The starting design was a nanobody of 112 residues, set against the strands and neighbouring loops of a DUF1905 domain-containing protein. All structures and binding effects described here were computed, and none was measured.

Target sequence: MVTFSTTLLQLGNNVGIEVPEDIVLGFGVGKRVPVIVTIAGYSYPSTTAVMGGKFLLPLAKEHREASGVSGGETHEVTLTHDTSSRETPVPDDLAEALGTAGVREVFDGLAPSKRKEHVWQVESAKAEATRERRIAKIVDSLG

Starting nanobody: EVQLVESGGGLVQAGGSLRLSCVASGITLKDKALAWYRQPPGNERDWVATILEDFINYADSVKGRFTVSRDNAKNTLYLQMNSLEPEDTATYYCWDQDHDIWGQGTLVTVSS

With each chain numbered sequentially, not by an antibody scheme, most contacts came from CDR2. Binder F55 lay across target L11, N14, G16, M51 and L56, while binder T50, N57 and framework W47 also gathered around target M51. Binder L52 rested against target P58, and binder D54 made a backbone hydrogen bond to target N14. In CDR3, Q97 lay along target R32, A49 and V50, hydrogen bonding to the backbone of the last, and binder D98 formed a salt bridge with target R32. Each variant changed the binder of the best complex so far, the incumbent.

The predicted effect of G26D was to leave target engagement comparable to that of the starting design. This CDR1 glycine had no consistent partner, and the aspartate only grazed target Q121 in a shifted pose. Such a marginal contact probably offered little, and the change was not kept.

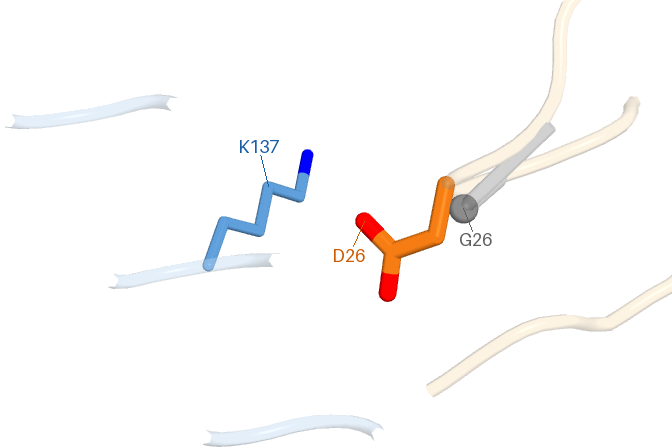
G26D near target K137, with the old binder laid onto the new pose, the old residue in gray, the new in orange and the target in blue. These views use one predicted model apiece and draw its polar contacts as dashes; a bond that most other predictions lack is treated as absent in the text.

After G26E+Q97I, the modelled interface was plausibly far less stable. The binder could no longer be placed reliably, so its new contacts were unknown. Isoleucine has no amide with which to repeat the glutamine's hydrogen bond to the backbone of target V50. That was a likely cost, though it could not be separated from the change at position 26.

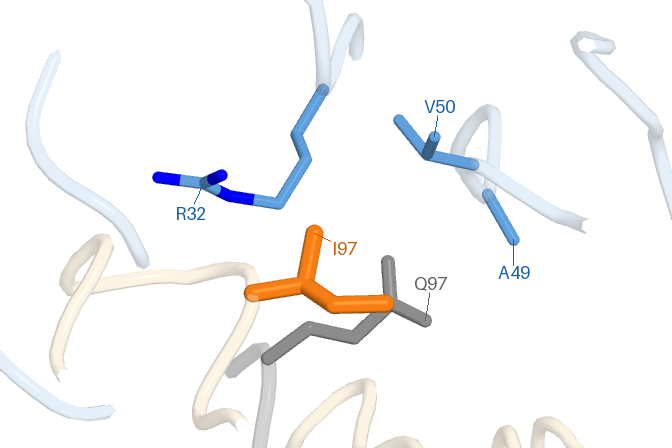
Q97I beside target R32, A49 and V50.

The computed consequence of T50K+D98S was greatly weakened binding, with no dependable pose. Lysine introduced a long, charged side chain where a small threonine had met the nonpolar target M51, and serine removed the charge that had paired with target R32. Either could have done the damage.

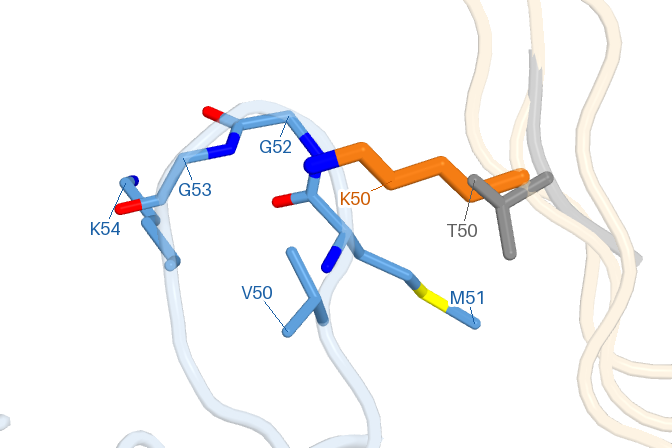
T50K laid onto the earlier pose, beside target V50, M51 and G52.

Built from the same incumbent, the D98N variant was predicted to be the weaker binder. Asparagine still reached target R32, but through a hydrogen bond in place of the salt bridge. Because aspartate and asparagine are nearly the same size and shape, the comparison suggested that the negative charge itself mattered.

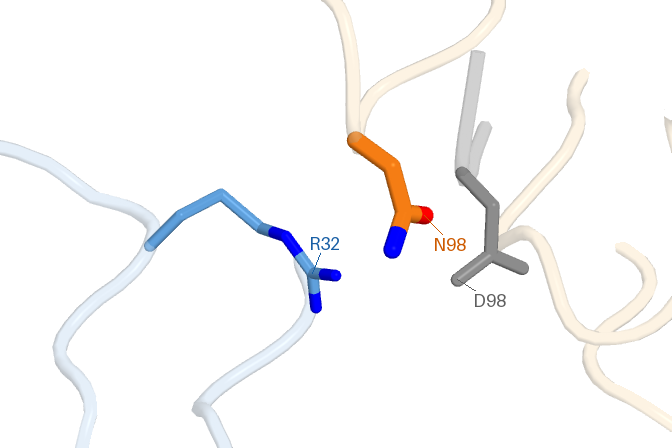
D98N beside target R32.

With Q97Y, predicted engagement was sharply reduced, and no trustworthy pose emerged. This time the loss belonged to position 97 alone. A rigid aromatic ring probably could not follow the glutamine's path along target R32 and A49 while also satisfying the backbone of target V50.

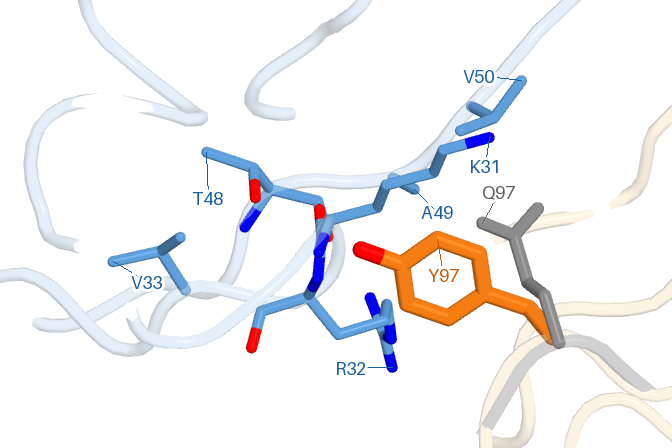
Q97Y laid onto the earlier pose, among target R32, T48, A49 and V50.

The interface after G26A+F55W+D98E was expected to be less stable, and its geometry was uncertain. Tryptophan may have been too large for the phenylalanine's site around target L11, M51 and L56. Glutamate kept the charge suited to target R32 but carried it one carbon farther out. The effects of the three changes could not be separated, and the starting design remained the incumbent.

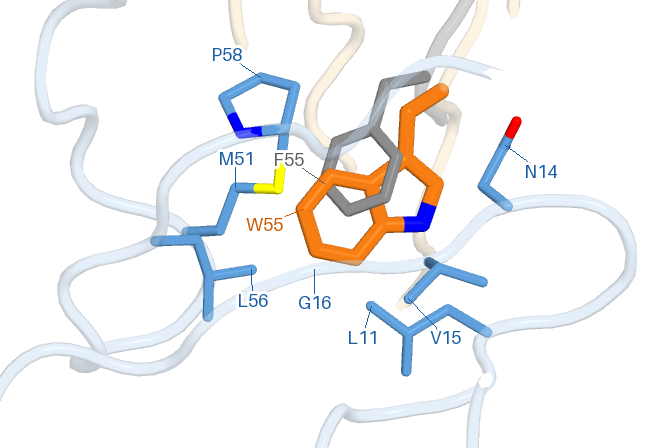
F55W laid onto the earlier pose, over target L11, N14, M51, L56 and P58.

N57V+H99N strengthened predicted binding. Valine met target M51 as the asparagine had, but offered a wholly nonpolar side chain, a natural match for methionine. In CDR3, where H99 had lacked a regular partner, N99 brushed target K114 and E117. The pose also moved, so the gain could not be assigned to one contact. Both changes passed into the new incumbent.

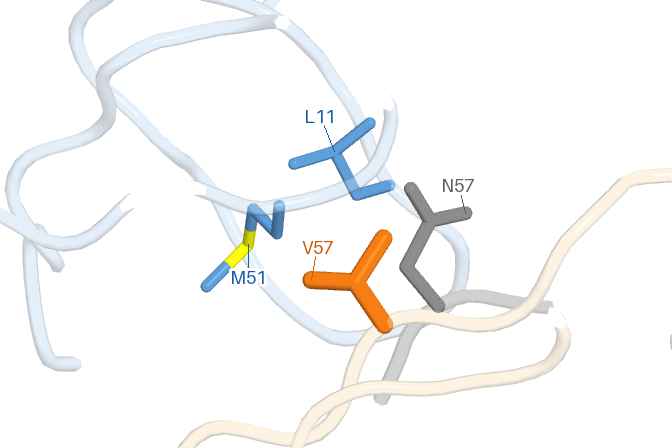
N57V beside target L11 and M51.

The I27H+I56L+Q97K variant, built from that design, was computed to be much the weaker binder and had no reliable placement. In the incumbent, binder I27 leaned against target E117, binder I56 made a backbone hydrogen bond to target N14, and binder Q97 held its original contacts. Lysine would have brought a positive charge close to target R32. Although the other changes may have contributed, this was the third replacement of Q97 to accompany a large loss.

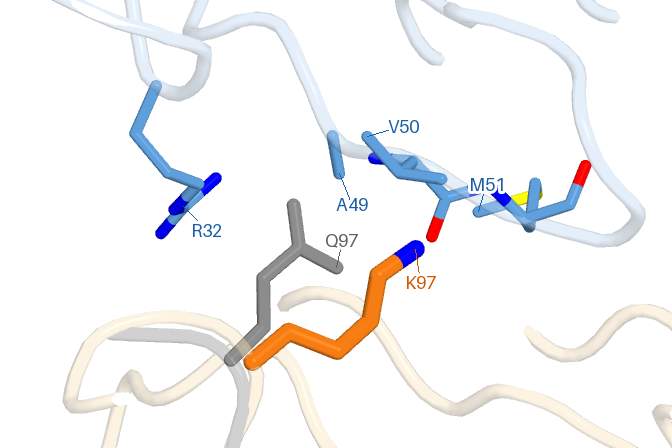
Q97K laid onto the earlier pose, beside target R32, A49, V50 and M51.

K30E+A33V+F55L improved predicted engagement relative to the incumbent. Binder K30 had made no lasting contact, whereas E30 lay against the oppositely charged target K114, though without a defined salt bridge. Binder V33 kept the alanine's light contacts with target R32 and A49 and added one with target V50. Leucine at 55 retained target L11, G16, M51, L56 and P58 but gave up target N14 and V15.

Elsewhere, binder E53 settled against target P58, binder W47 drew away from target M51, and binder Q97 lost its close fit with target R32 and A49. An aromatic ring was evidently unnecessary at 55, but the source of the gain was not isolated. All three changes were carried forward.

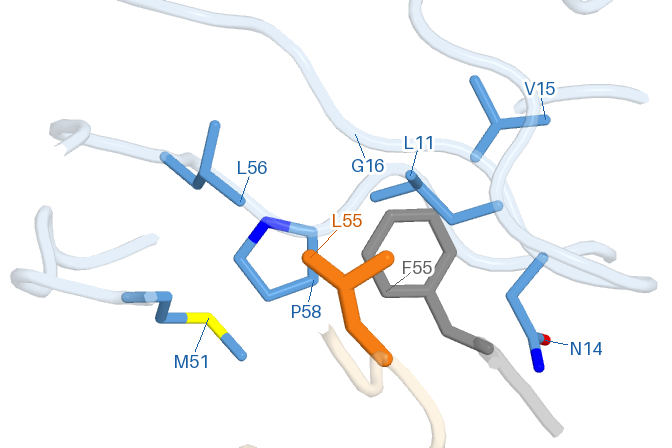
F55L among target L11, N14, V15, G16, M51, L56 and P58.

After L52I, the modelled interface was plausibly far less stable. Leucine had spanned target M51 and P58, whereas isoleucine touched target A49 and P58, and binder L55 lost target G16. Binder W47 and Q97 recovered their earlier contacts, but this did not compensate. The two side chains are isomers, so shape was the likely cause: branching nearer the backbone seemed to keep isoleucine from reaching the methionine. Leucine stayed.

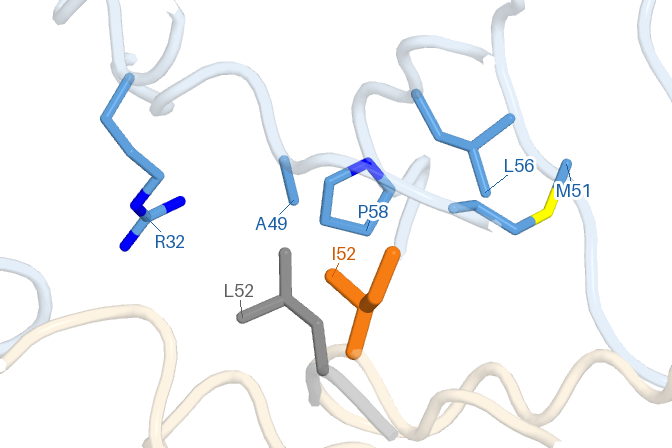
L52I among target A49, M51, L56 and P58.

The consequence of I56A was stronger predicted binding. The isoleucine had only skimmed target L11 and M51, and alanine kept just a faint contact with target L11. Its neighbour, binder L55, regained target V15. Trimming a bulky side chain that contributed little may have let the loop seat better. This variant became the incumbent.

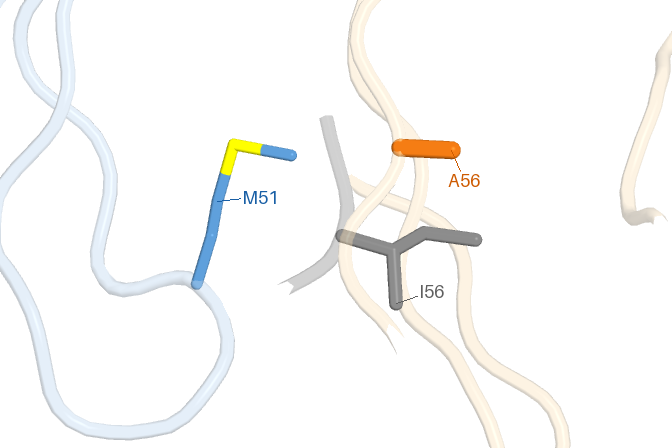
I56A near target M51.

The L52F variant was predicted to be neither stronger nor weaker than the incumbent. Phenylalanine retained target M51 and P58 and extended to target R32 and A49, while binder D54 came to rest against target N14. The extra contacts brought no clear benefit, and leucine was kept. Set beside L52I, the result suggested that this position tolerated added bulk as long as it still reached target M51.

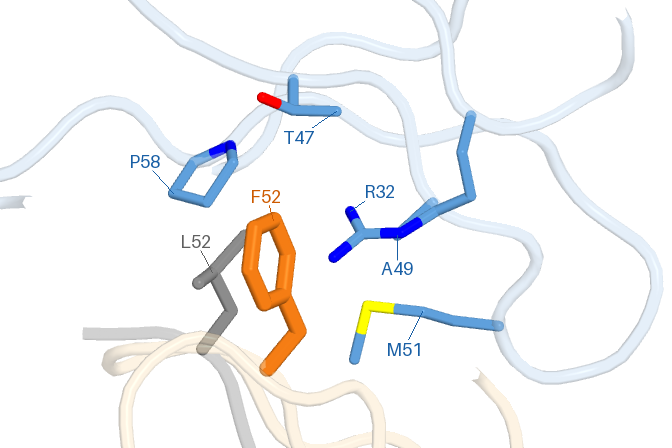
L52F among target R32, A49, M51 and P58.

With D31G+E53D+V57N, computed engagement was reduced. Glycine preserved the backbone hydrogen bond to target R32 but lost the aspartate's salt bridge with target K116. The shorter acid at 53 scarcely reached target P58. Asparagine at 57 exchanged the valine's nonpolar contact with target M51 for a hydrogen bond to that residue's backbone. Any of these could have contributed, and none was kept.

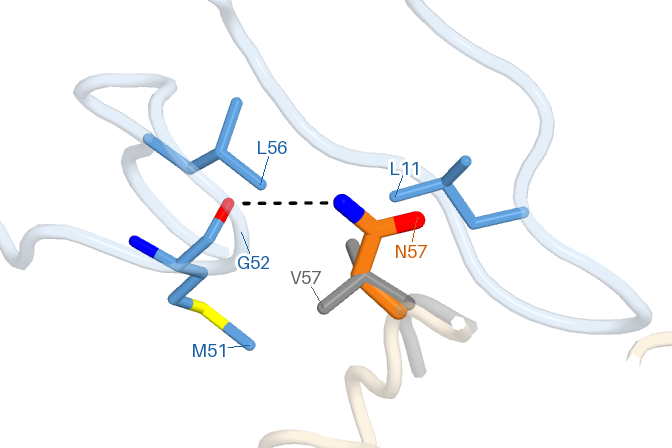
V57N beside target L11, M51, G52 and L56.

The interface after T50V was expected to be less stable, and threonine was retained. Both side chains lay against target M51, so the contacts did not explain the loss. Valine replaces a hydroxyl with a methyl group at almost the same size, which hinted that the hydroxyl had a role, perhaps in supporting the binder's local structure.

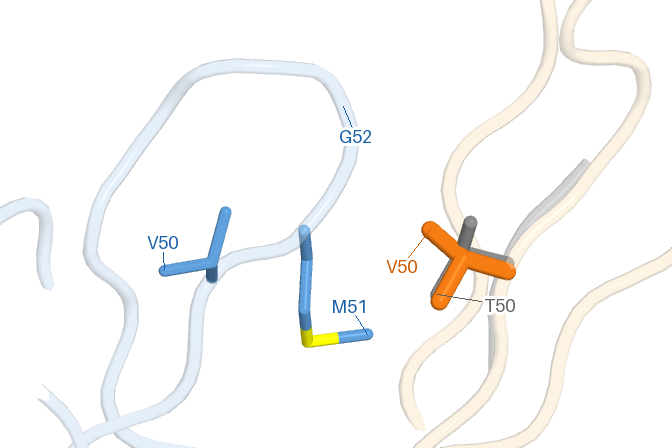
Binder T50V beside the target's V50, M51 and G52.

T50L+D54S+L55I greatly weakened predicted binding and shifted the pose. Binder L50 still met target M51, and binder S54 hydrogen bonded to target N14 in place of the earlier backbone bond. Isoleucine at 55, however, kept only target L11, N14 and P58, losing target V15, G16, M51 and L56.

The disturbance spread. Binder D31 lost its backbone bond to target R32, and binder L52 and E53 parted from target M51 and P58, respectively. New contacts from binder W47, W95 and Q97 did not make up for this. The result echoed L52I, although here branching was only one possible cause.

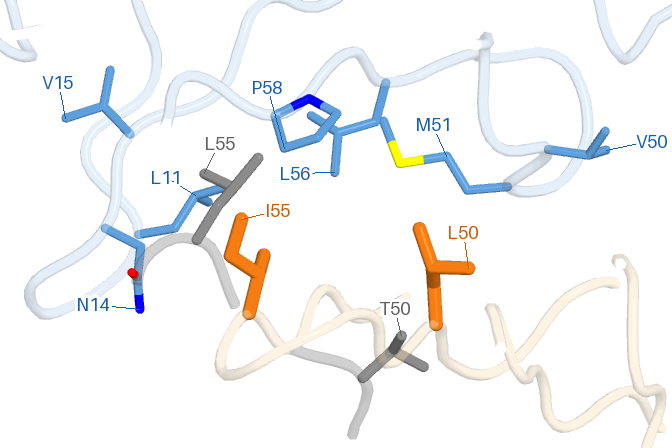
L55I and T50L among target L11, N14, V15, M51, L56 and P58.

The best design overall was the incumbent established by I56A. It carried K30E+A33V+F55L+I56A+N57V+H99N, had a confidently modelled interface, and was predicted to bind far better than the start.

Final nanobody: EVQLVESGGGLVQAGGSLRLSCVASGITLEDKVLAWYRQPPGNERDWVATILEDLAVYADSVKGRFTVSRDNAKNTLYLQMNSLEPEDTATYYCWDQDNDIWGQGTLVTVSS

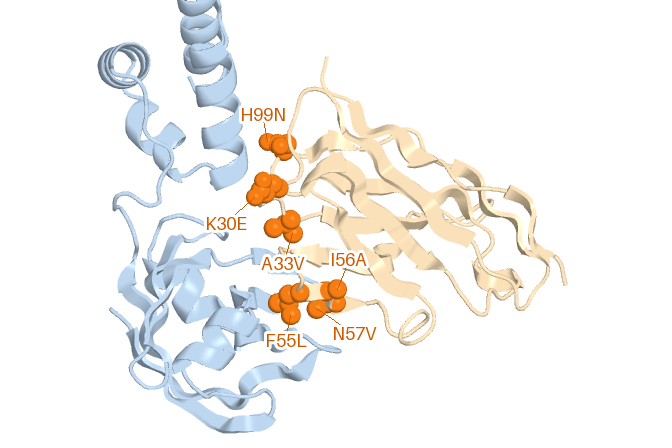
The whole final complex, with the target in pale blue, the binder in pale orange and the side chains that differ from the start as orange spheres.

The predictions favored a binder whose CDR2 fitted closely around target M51 and the largely nonpolar surface formed by target L11, L56 and P58. On the binder, this meant leucine at 55, leucine or phenylalanine at 52, valine at 57, threonine at 50 and a small residue at 56, though the choices at 55 and 57 were tested only alongside other changes.

Around that centre, the favored design kept a set of polar anchors. Binder Q97 bonded to the backbone of target V50, and binder D98 paired with target R32. In CDR1, D31 and K32 formed salt bridges with target K116 and E117, respectively, although neither was tested alone. The predictions disfavored replacing the glutamine at 97, neutralizing 98, placing isoleucine at 52 and possibly at 55, and exchanging the threonine at 50 even for the similarly shaped valine.